The target was YbgF, a Tol-Pal system protein from a gammaproteobacterium; the sequence used may be a single domain.

Target sequence: MELFEASRYAEALESFRELIISYPEGAYSADAYFWSGELYLVQQLFEDAREHYLVVVEKFIDHPRVADSLFKLGVLERALMNDQIANSYFSRVISEYPDTGAAELAKKSIEASNQKPN

The site was a mostly helical surface with a hydrophobic centre, a loop at one end and charged side chains at the other. Against it lay a 92-residue minibinder.

Starting design: MEELLEKLEGIVADLRAFPNEQASEVADALAAKIEKQKKRLASGKGPSEEDIDLFKEAVIFLKALLRILPAADEEMVEGILDSAEEASDLLP

The predicted pose of the binder on its target:
């Protein structure tokens, strides 16, 4: 990560936090949690990323970002070598959000795991 | 209010020139809220507290989003961020 990009990520995270604090159930709150999760994930801050994605999944049930967040939870858990948990998230995206880009990516992620070894 | 709406319209135009799907979605949503407010002003009604809160929230989200978009044009991003800050200062 470039030093310039790290500074922009920190400023974005602060702004997303301000939005979440000021408008916890506002029009952009689910997006703010999702993007904060993305920024934590790219920095390999897995606990913070998981926490933010789970808020989307658990508190913004009907929001379009739920499918994306479930997929990212799967990616996160696979990075932590929790393959069974990862595939559970991927399967949930596929079954509950079948017509989404997230579901397509989840199918590929399960297929890649089944086609081992490297 | 007119000054705020004029500033927000400029931000909409800039976001639509920015090659990013999320920026376009924010621009479209913001434009719709601007039109709603213009109609209220034309009918003699003041801004609702709910509409003001939606503008405040949108501006905060926009500032965060612009920090993480691919920065193909740093000057354009900084210009939009400056406009977003000015809009924030115009909100009650």

The structures and binding outcomes here are all predictions, with no experimental measurements behind them.

The binder's third helix made most of the starting interface. Its Ile60, Phe61, Ala64 and Ile68 covered the patch around target Phe16, Leu19, Trp35 and Leu39. Binder Glu57 met the loop leading into target Tyr28, and binder Arg67 paired with target Glu11. Every substitution below was made in the binder.

The first variant had arginine in place of Lys56, which grazed target Tyr23, and threonine in place of Ile60, which rested on target Glu18 and Leu19. The pair left predicted binding about unchanged, and the starting design remained the running best. Arg56 was just as peripheral, while Thr60 kept the contact with Leu19, perhaps through its methyl group.

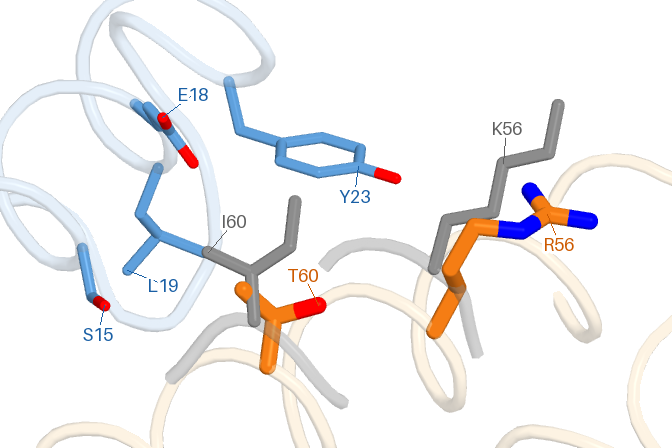
Threonine in place of Ile60 and arginine in place of Lys56 near target Glu18, Leu19 and Tyr23, with old side chains gray, new ones orange and target residues blue. Here and below, any dashes link polar atoms that lie close in one sampled model; the description keeps to bonds found in a majority of the models.

Next came leucine in place of Glu57 and glutamate in place of Leu65. Glu57 had hydrogen-bonded to the backbone of target Ala27 and Tyr28, and Leu65 had brushed target Phe16. Engineered into the running best, these substitutions greatly loosened modelled binding. No reliable pose emerged. Leucine cannot make those hydrogen bonds, and a carboxylate suits a phenyl ring poorly, so either could have contributed.

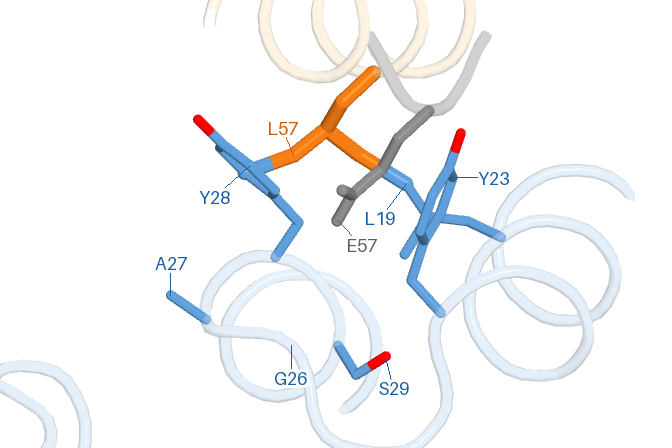
Leucine in place of Glu57, beside target Tyr23, Ala27 and Tyr28.

Leucine in place of Glu57 was then paired with serine in place of Ala64, which sat against target Ser15 and Phe16. The outcome was a large predicted loss of binding, again without a dependable pose. The shared leucine was a suspect, although burying a hydroxyl at position 64 may also have been costly.

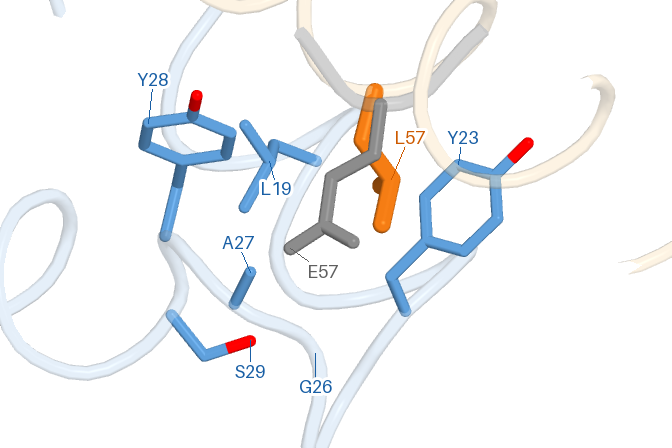
Leucine in place of Glu57, overlaid on the earlier pose near target Leu19, Tyr23 and Tyr28.

Another variant put tryptophan in place of Asp53, which leaned on target Tyr23, and aspartate in place of Ala64, next to target Ser15 and Phe16. This sharply weakened computed binding, and the binder could not be placed with confidence. A charge forced against Phe16 was a plausible cause, as was the bulk of the tryptophan.

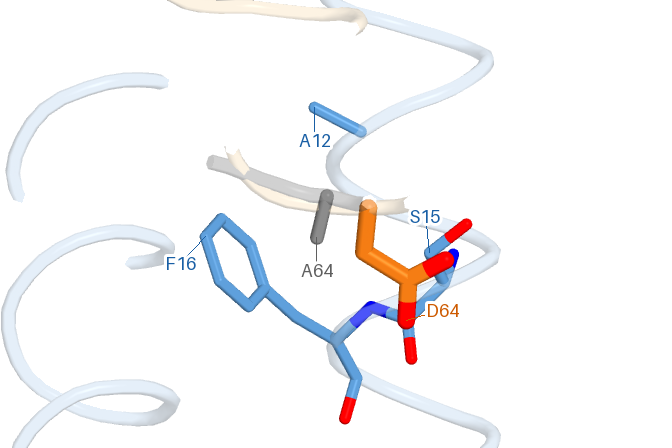
Aspartate in place of Ala64, overlaid on the earlier pose beside target Ala12, Ser15 and Phe16.

Proline in place of Ala64 came with alanine in place of Arg67, which had contacted target Arg8 and Ala12 besides forming its salt bridge. Together they loosened predicted binding. The binder adopted a different pose, with Pro64 against target Ser36, Leu39 and Tyr40 and making a backbone hydrogen bond with target Gln43. Proline may have distorted the helix just as a charged anchor was removed.

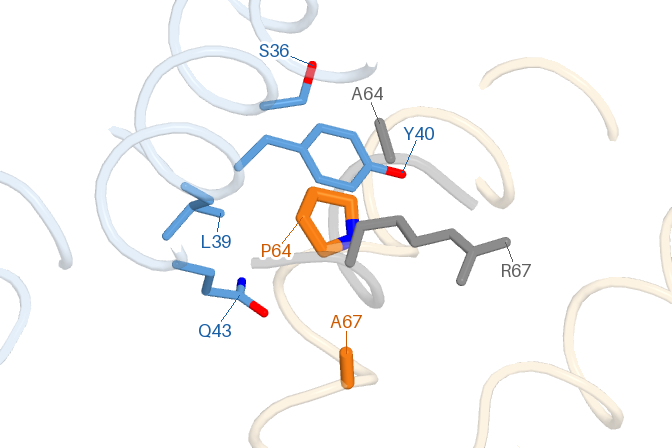
Proline in place of Ala64 and alanine in place of Arg67 near target Ser36, Leu39, Tyr40 and Gln43, with the old binder laid onto the new pose.

Arginine in place of Glu57, at the target loop, was combined with valine in place of Ala71, which had no steady contact. The result was a large loss of modelled binding. With no trustworthy pose, I could only suspect that arginine, a hydrogen-bond donor, failed to replace an acceptor facing the target backbone.

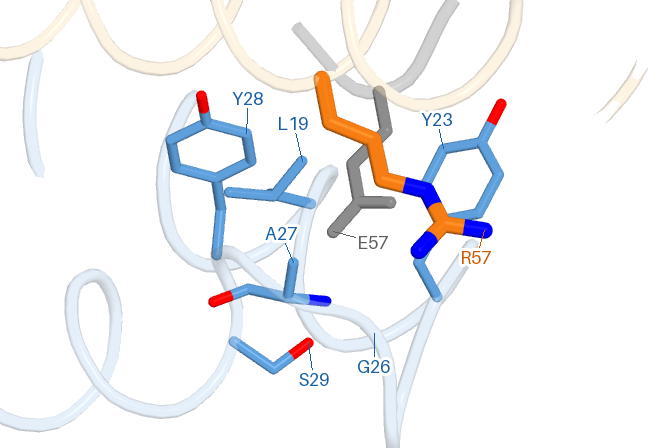
Arginine in place of Glu57, by target Gly26, Ala27 and Tyr28.

The next variant had arginine in place of Leu65, at the edge of target Phe16, and lysine in place of Arg67, the partner of target Glu11. It strengthened predicted binding and became the running best. Binder Arg65 lay against target Trp35, while Lys67 stayed on target Glu11 and Ala12 and hydrogen-bonded to Ser15. Arginine often sits well on an indole ring, but either new contact could have supplied the gain.

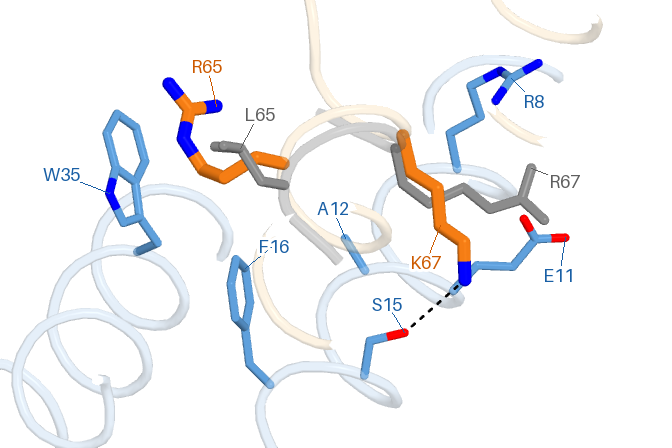
Lysine in place of Arg67 and arginine in place of Leu65, with target Glu11, Ser15, Phe16 and Trp35.

Glutamine in place of Leu54, which skimmed target Ala27 and Tyr28, accompanied methionine in place of Glu57, which bonded to their backbone. Built into the running best, the pair tightened computed binding, and both were carried forward. Gln54 remained marginal. Met57 gave up the hydrogen bonds but still lay against target Leu19, Tyr23, Gly26 and Tyr28, a largely nonpolar setting that probably suited its flexible chain. Those bonds were therefore dispensable, and their loss alone was unlikely to explain the earlier results at this position.

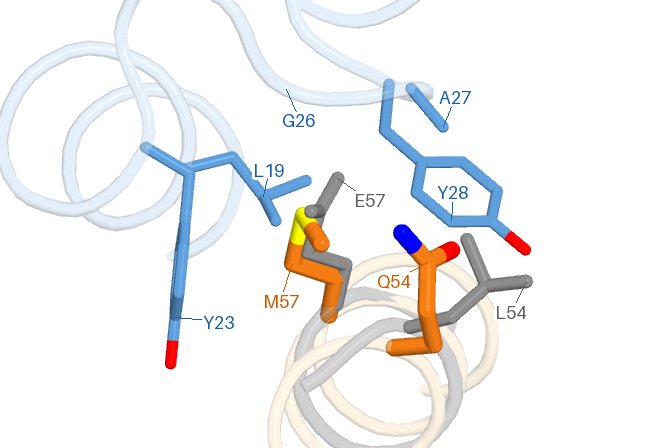
Methionine in place of Glu57 and glutamine in place of Leu54, near target Leu19, Tyr23, Ala27 and Tyr28.

Serine went in place of both Asp53, on target Tyr23, and Ile68, now among target Tyr9, Phe16 and Leu39. The outcome was a loss of predicted binding. Ser53 hardly reached Tyr23, Ser68 retained only Leu39, and binder Lys67 lost a salt bridge to target Glu11. A small polar residue at 68 probably left the hydrophobic patch poorly covered.

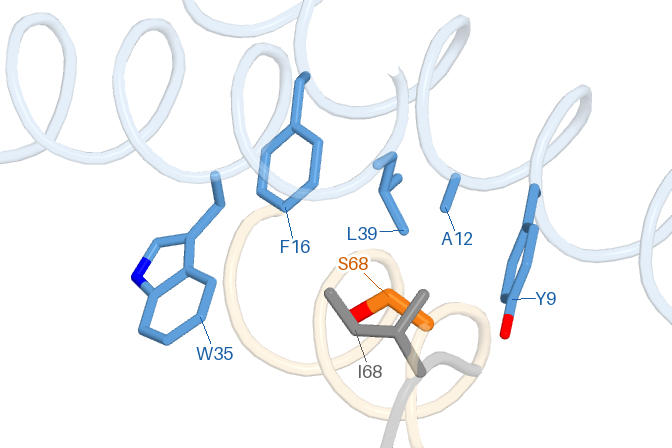
Serine in place of Ile68, with target Tyr9, Phe16 and Leu39.

A triple variant put tyrosine in place of Gln54, glutamate in place of Ile60 and tryptophan in place of Arg65. On the target, the old residues had respectively grazed Ala27 and Tyr28, covered Ser15, Glu18 and Leu19, and rested on Trp35. The combination greatly weakened modelled binding and gave no reliable pose. Repulsion between binder Glu60 and target Glu18 was one possibility, and crowding by the new rings another.

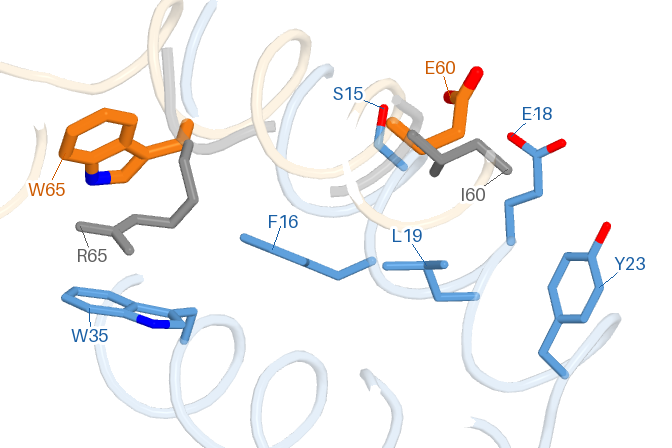
Glutamate in place of Ile60 and tryptophan in place of Arg65, overlaid on the earlier pose by target Glu18, Leu19 and Trp35.

Then came lysine in place of Ala58, which touched target Tyr28, and valine in place of Ile68, on target Tyr9, Phe16 and Leu39. In the running best, they loosened predicted binding severely, leaving the pose uncertain. Lysine may not have fitted beside Tyr28, and valine may have been too short for its patch.

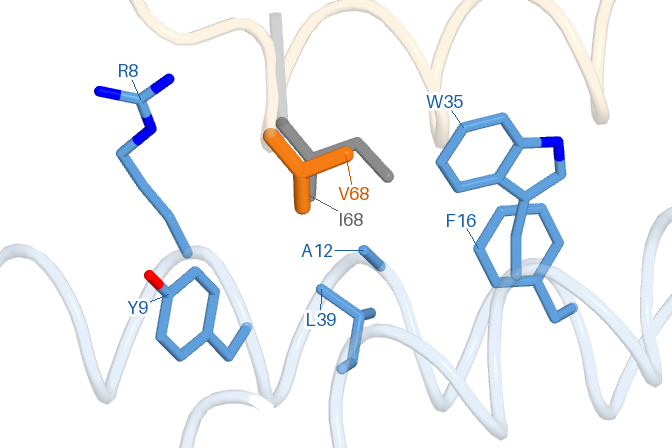
Valine in place of Ile68, near target Tyr9, Phe16, Trp35 and Leu39.

Tyrosine was tried in place of both Ile60, over target Glu18 and Leu19, and Phe61, which nestled among target Phe16, Leu19, Tyr28, Asp31 and Trp35. The outcome was a large computed loss of binding. Both tyrosines kept the old neighbours and even added hydrogen bonds, Tyr60 to target Glu18 and Tyr61 to target Trp35. However, binder Met57 lost target Leu19 and binder Ala64 lost target Ala12, suggesting that the extra bulk disturbed the surrounding fit.

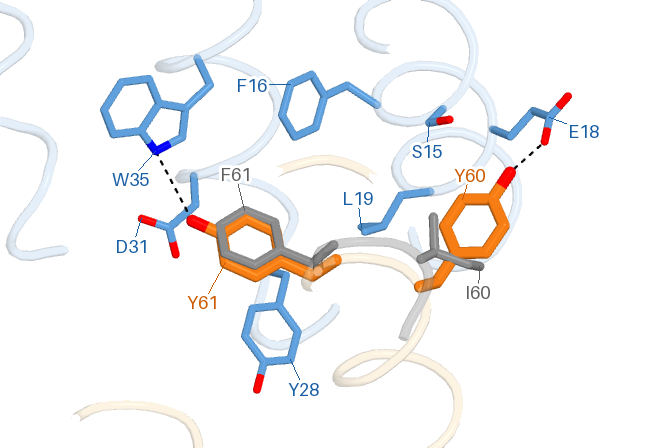
Tyrosines in place of Phe61 and Ile60, among target Phe16, Glu18, Leu19, Tyr28 and Trp35.

Lysine in place of Glu25, which had no steady contact, came with two reversions: glutamate in place of Met57, at the target loop, and leucine in place of Arg65, on target Trp35. These weakened predicted binding. Glu57 recovered its backbone hydrogen bonds but missed target Leu19, Leu65 made only glancing contact, and binder Ile60 lost target Ser15 and Glu18. Once more, hydrogen bonds seemed not to repay lost packing.

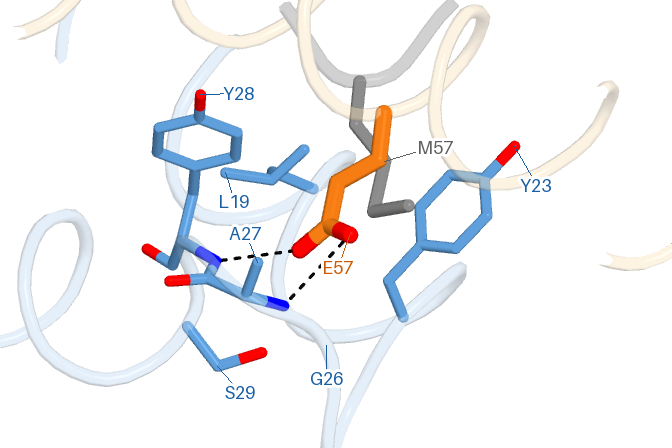
Glutamate in place of Met57, beside target Leu19, Tyr23, Ala27 and Tyr28.

Asparagine in place of Ala64, now against target Ala12 and Phe16, was paired with lysine in place of Arg65, on target Trp35. Introduced into the running best, they greatly loosened modelled binding, and no pose was convincing. Since lysine preserved the charge, the larger polar side chain at 64 seemed the likelier cause.

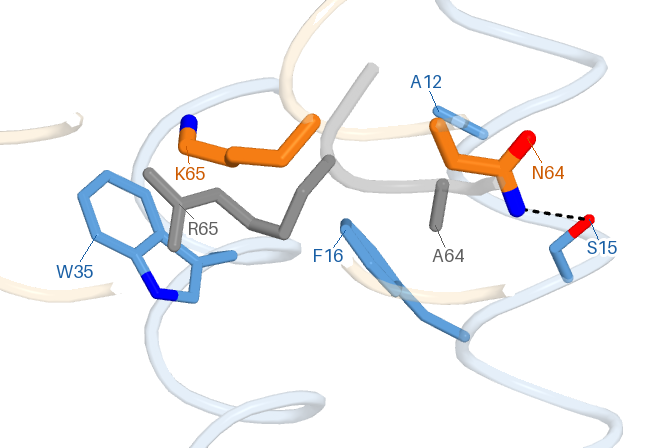
Asparagine in place of Ala64 and lysine in place of Arg65, with target Ala12, Phe16 and Trp35.

Valine in place of Ile60, which spanned target Ser15, Glu18 and Leu19, came with aspartate in place of Glu74, which brushed target Phe4. The result was a large drop in predicted binding. Val60 held only Leu19, Asp74 grazed target Arg8, and the salt bridge from binder Lys67 disappeared. Threonine at 60 had been tolerated in the starting design with similarly reduced contact, so the shortening alone did not explain a drop this size.

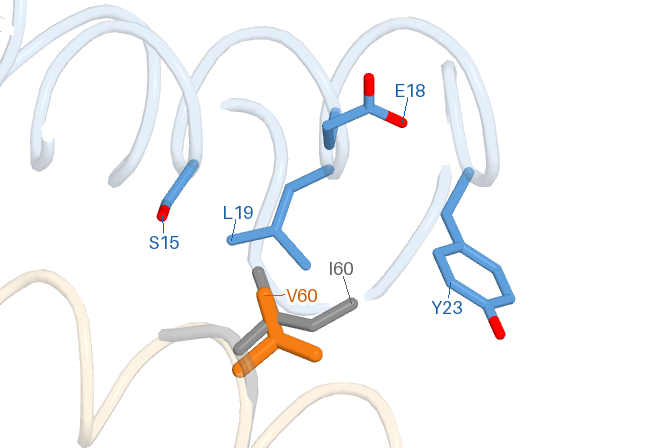
Valine in place of Ile60, by target Ser15, Glu18 and Leu19.

The next variant had alanine in place of Lys33, glycine in place of Ala64 and leucine in place of Arg65. On the target, Lys33 had grazed Tyr28, Ala64 had met Ala12 and Phe16, and the arginine had lain on Trp35, close to the target's own Arg65. The set greatly strengthened predicted binding and became the running best. Ala33 made no steady contact and Gly64 only light ones, but Leu65 now engaged both target Phe16 and Trp35. Binder Asp53 gained a hydrogen bond to target Tyr23, and binder Ile68 reached target Ala12.

Leucine at 65 had scarcely touched the target when its neighbour was alanine, so glycine may have let the helix settle closer. That would fit the poor showing of every variant with a larger residue at 64. Relief of the repulsion between the arginines could also have helped, and no substitution was tested alone.

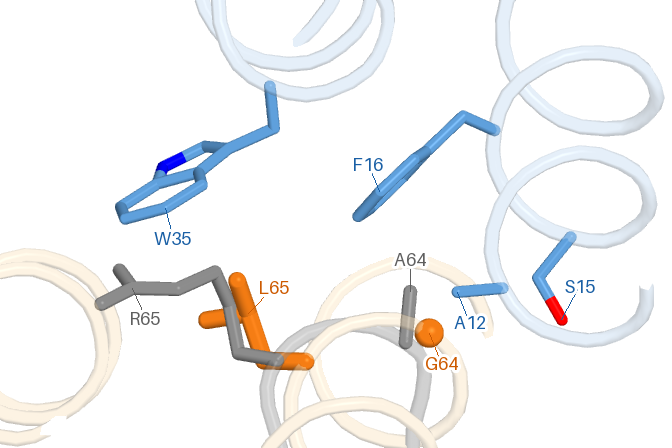
Glycine in place of Ala64 and leucine in place of Arg65, with target Ala12, Ser15, Phe16 and Trp35.

Lysine in place of Ala58, now only skimming target Tyr28, was combined with aspartate in place of Leu65, on target Phe16 and Trp35. Engineered into the running best, the pair sharply loosened computed binding, with no dependable pose. A carboxylate between aromatic rings was probably unfavorable, though Lys58 had now appeared in two large losses.

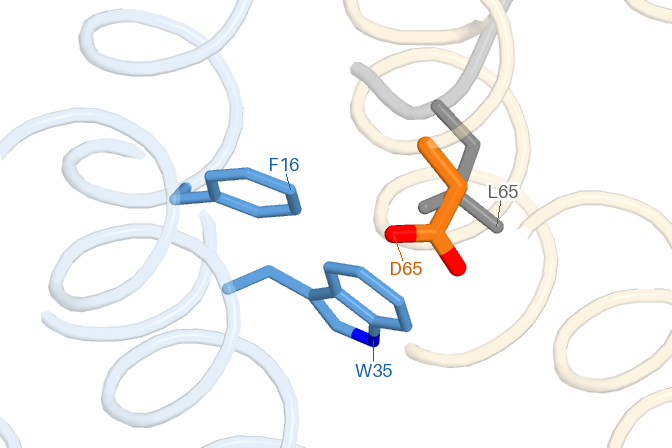
Aspartate in place of Leu65, beside target Phe16 and Trp35.

Leucine went in place of both Met57, on target Leu19, Tyr23 and Tyr28, and Ile68, on target Ala12, Phe16 and Leu39, along with glutamine in place of Met76, on target Trp35. The outcome was a loss of modelled binding. Leu57 kept the same partners, but Leu68 traded Ala12 and Phe16 for Trp35, which Gln76 hardly reached and binder Phe61 no longer covered. Binder Asp53 also lost target Tyr23. The rearranged centre looked more responsible than Leu57 itself.

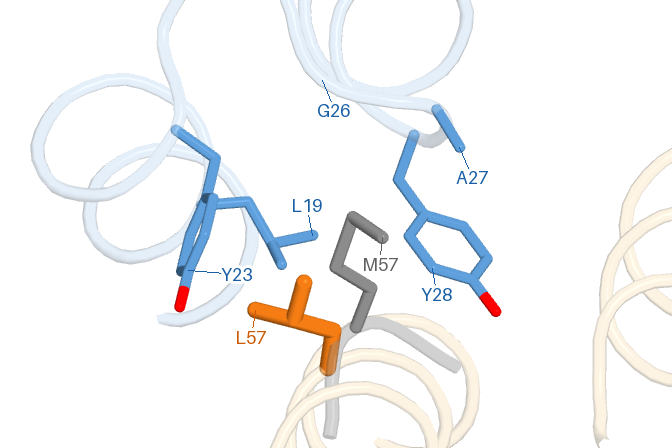
Leucine in place of Met57, near target Leu19, Tyr23 and Tyr28.

Alanine in place of Met57, on target Leu19 and the nearby tyrosines, came with histidine in place of Lys67, salt-bridged to target Glu11, and glycine in place of Pro70, on target Arg8. These greatly weakened predicted binding. Ala57 lost Leu19, His67 hydrogen-bonded to Arg8 and Glu11 without a salt bridge, and Gly70 made only slight contact. Binder Leu65 also came off target Phe16 and Trp35, so weaker holds at both ends may have unsettled the middle.

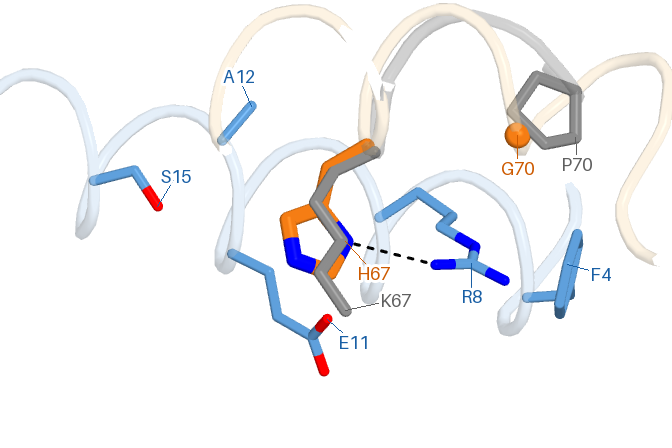
Histidine in place of Lys67 and glycine in place of Pro70, by target Phe4, Arg8, Glu11 and Ala12.

The best design overall was thus the variant that introduced Gly64. It differed from the start by Ala33, Gln54, Met57, Gly64 and Lys67, with position 65 back at leucine. Its predicted binding was far stronger than that of the starting design, and its interface was modelled with confidence.

Final design: MEELLEKLEGIVADLRAFPNEQASEVADALAAAIEKQKKRLASGKGPSEEDIDQFKMAVIFLKGLLKILPAADEEMVEGILDSAEEASDLLP

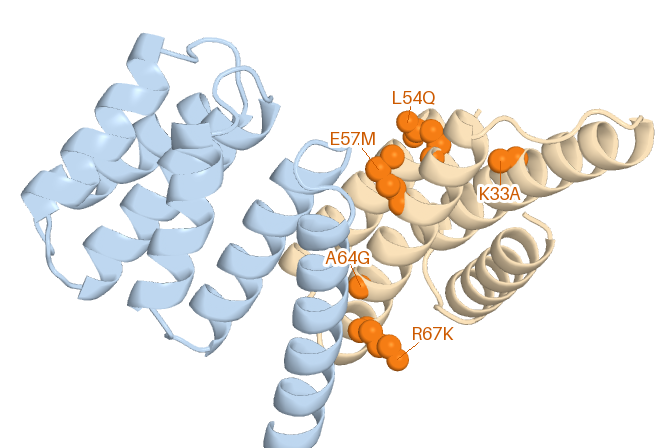
The final complex, with the target pale blue, the binder pale orange and side chains that differ from the start as orange spheres.

The predictions favored a helix lying close against the target's hydrophobic patch. In the binder, that meant phenylalanine at 61 in the centre, isoleucines at 60 and 68, methionine at 57 against target Leu19, Tyr23 and Tyr28, and glycine at 64 with leucine at 65 over target Phe16 and Trp35. Polar contacts belonged at the ends, with Asp53 on target Tyr23 and a positive side chain at 67 by target Glu11. The binder's fourth helix added Met76 and Ile80 on target Trp35, Ser83 bonding to target Trp35 and Arg65, and Ala87 and Leu90 on target Tyr28.

Because substitutions always came in groups, the warnings are inferences. The predictions disfavored anything larger than alanine at 64, lysine at 58, acidic residues at 60 or 65, shorter or differently branched side chains at 68, and tyrosines at 60 and 61 together. Extra hydrogen bonds were generally a poor trade when they cost close nonpolar packing.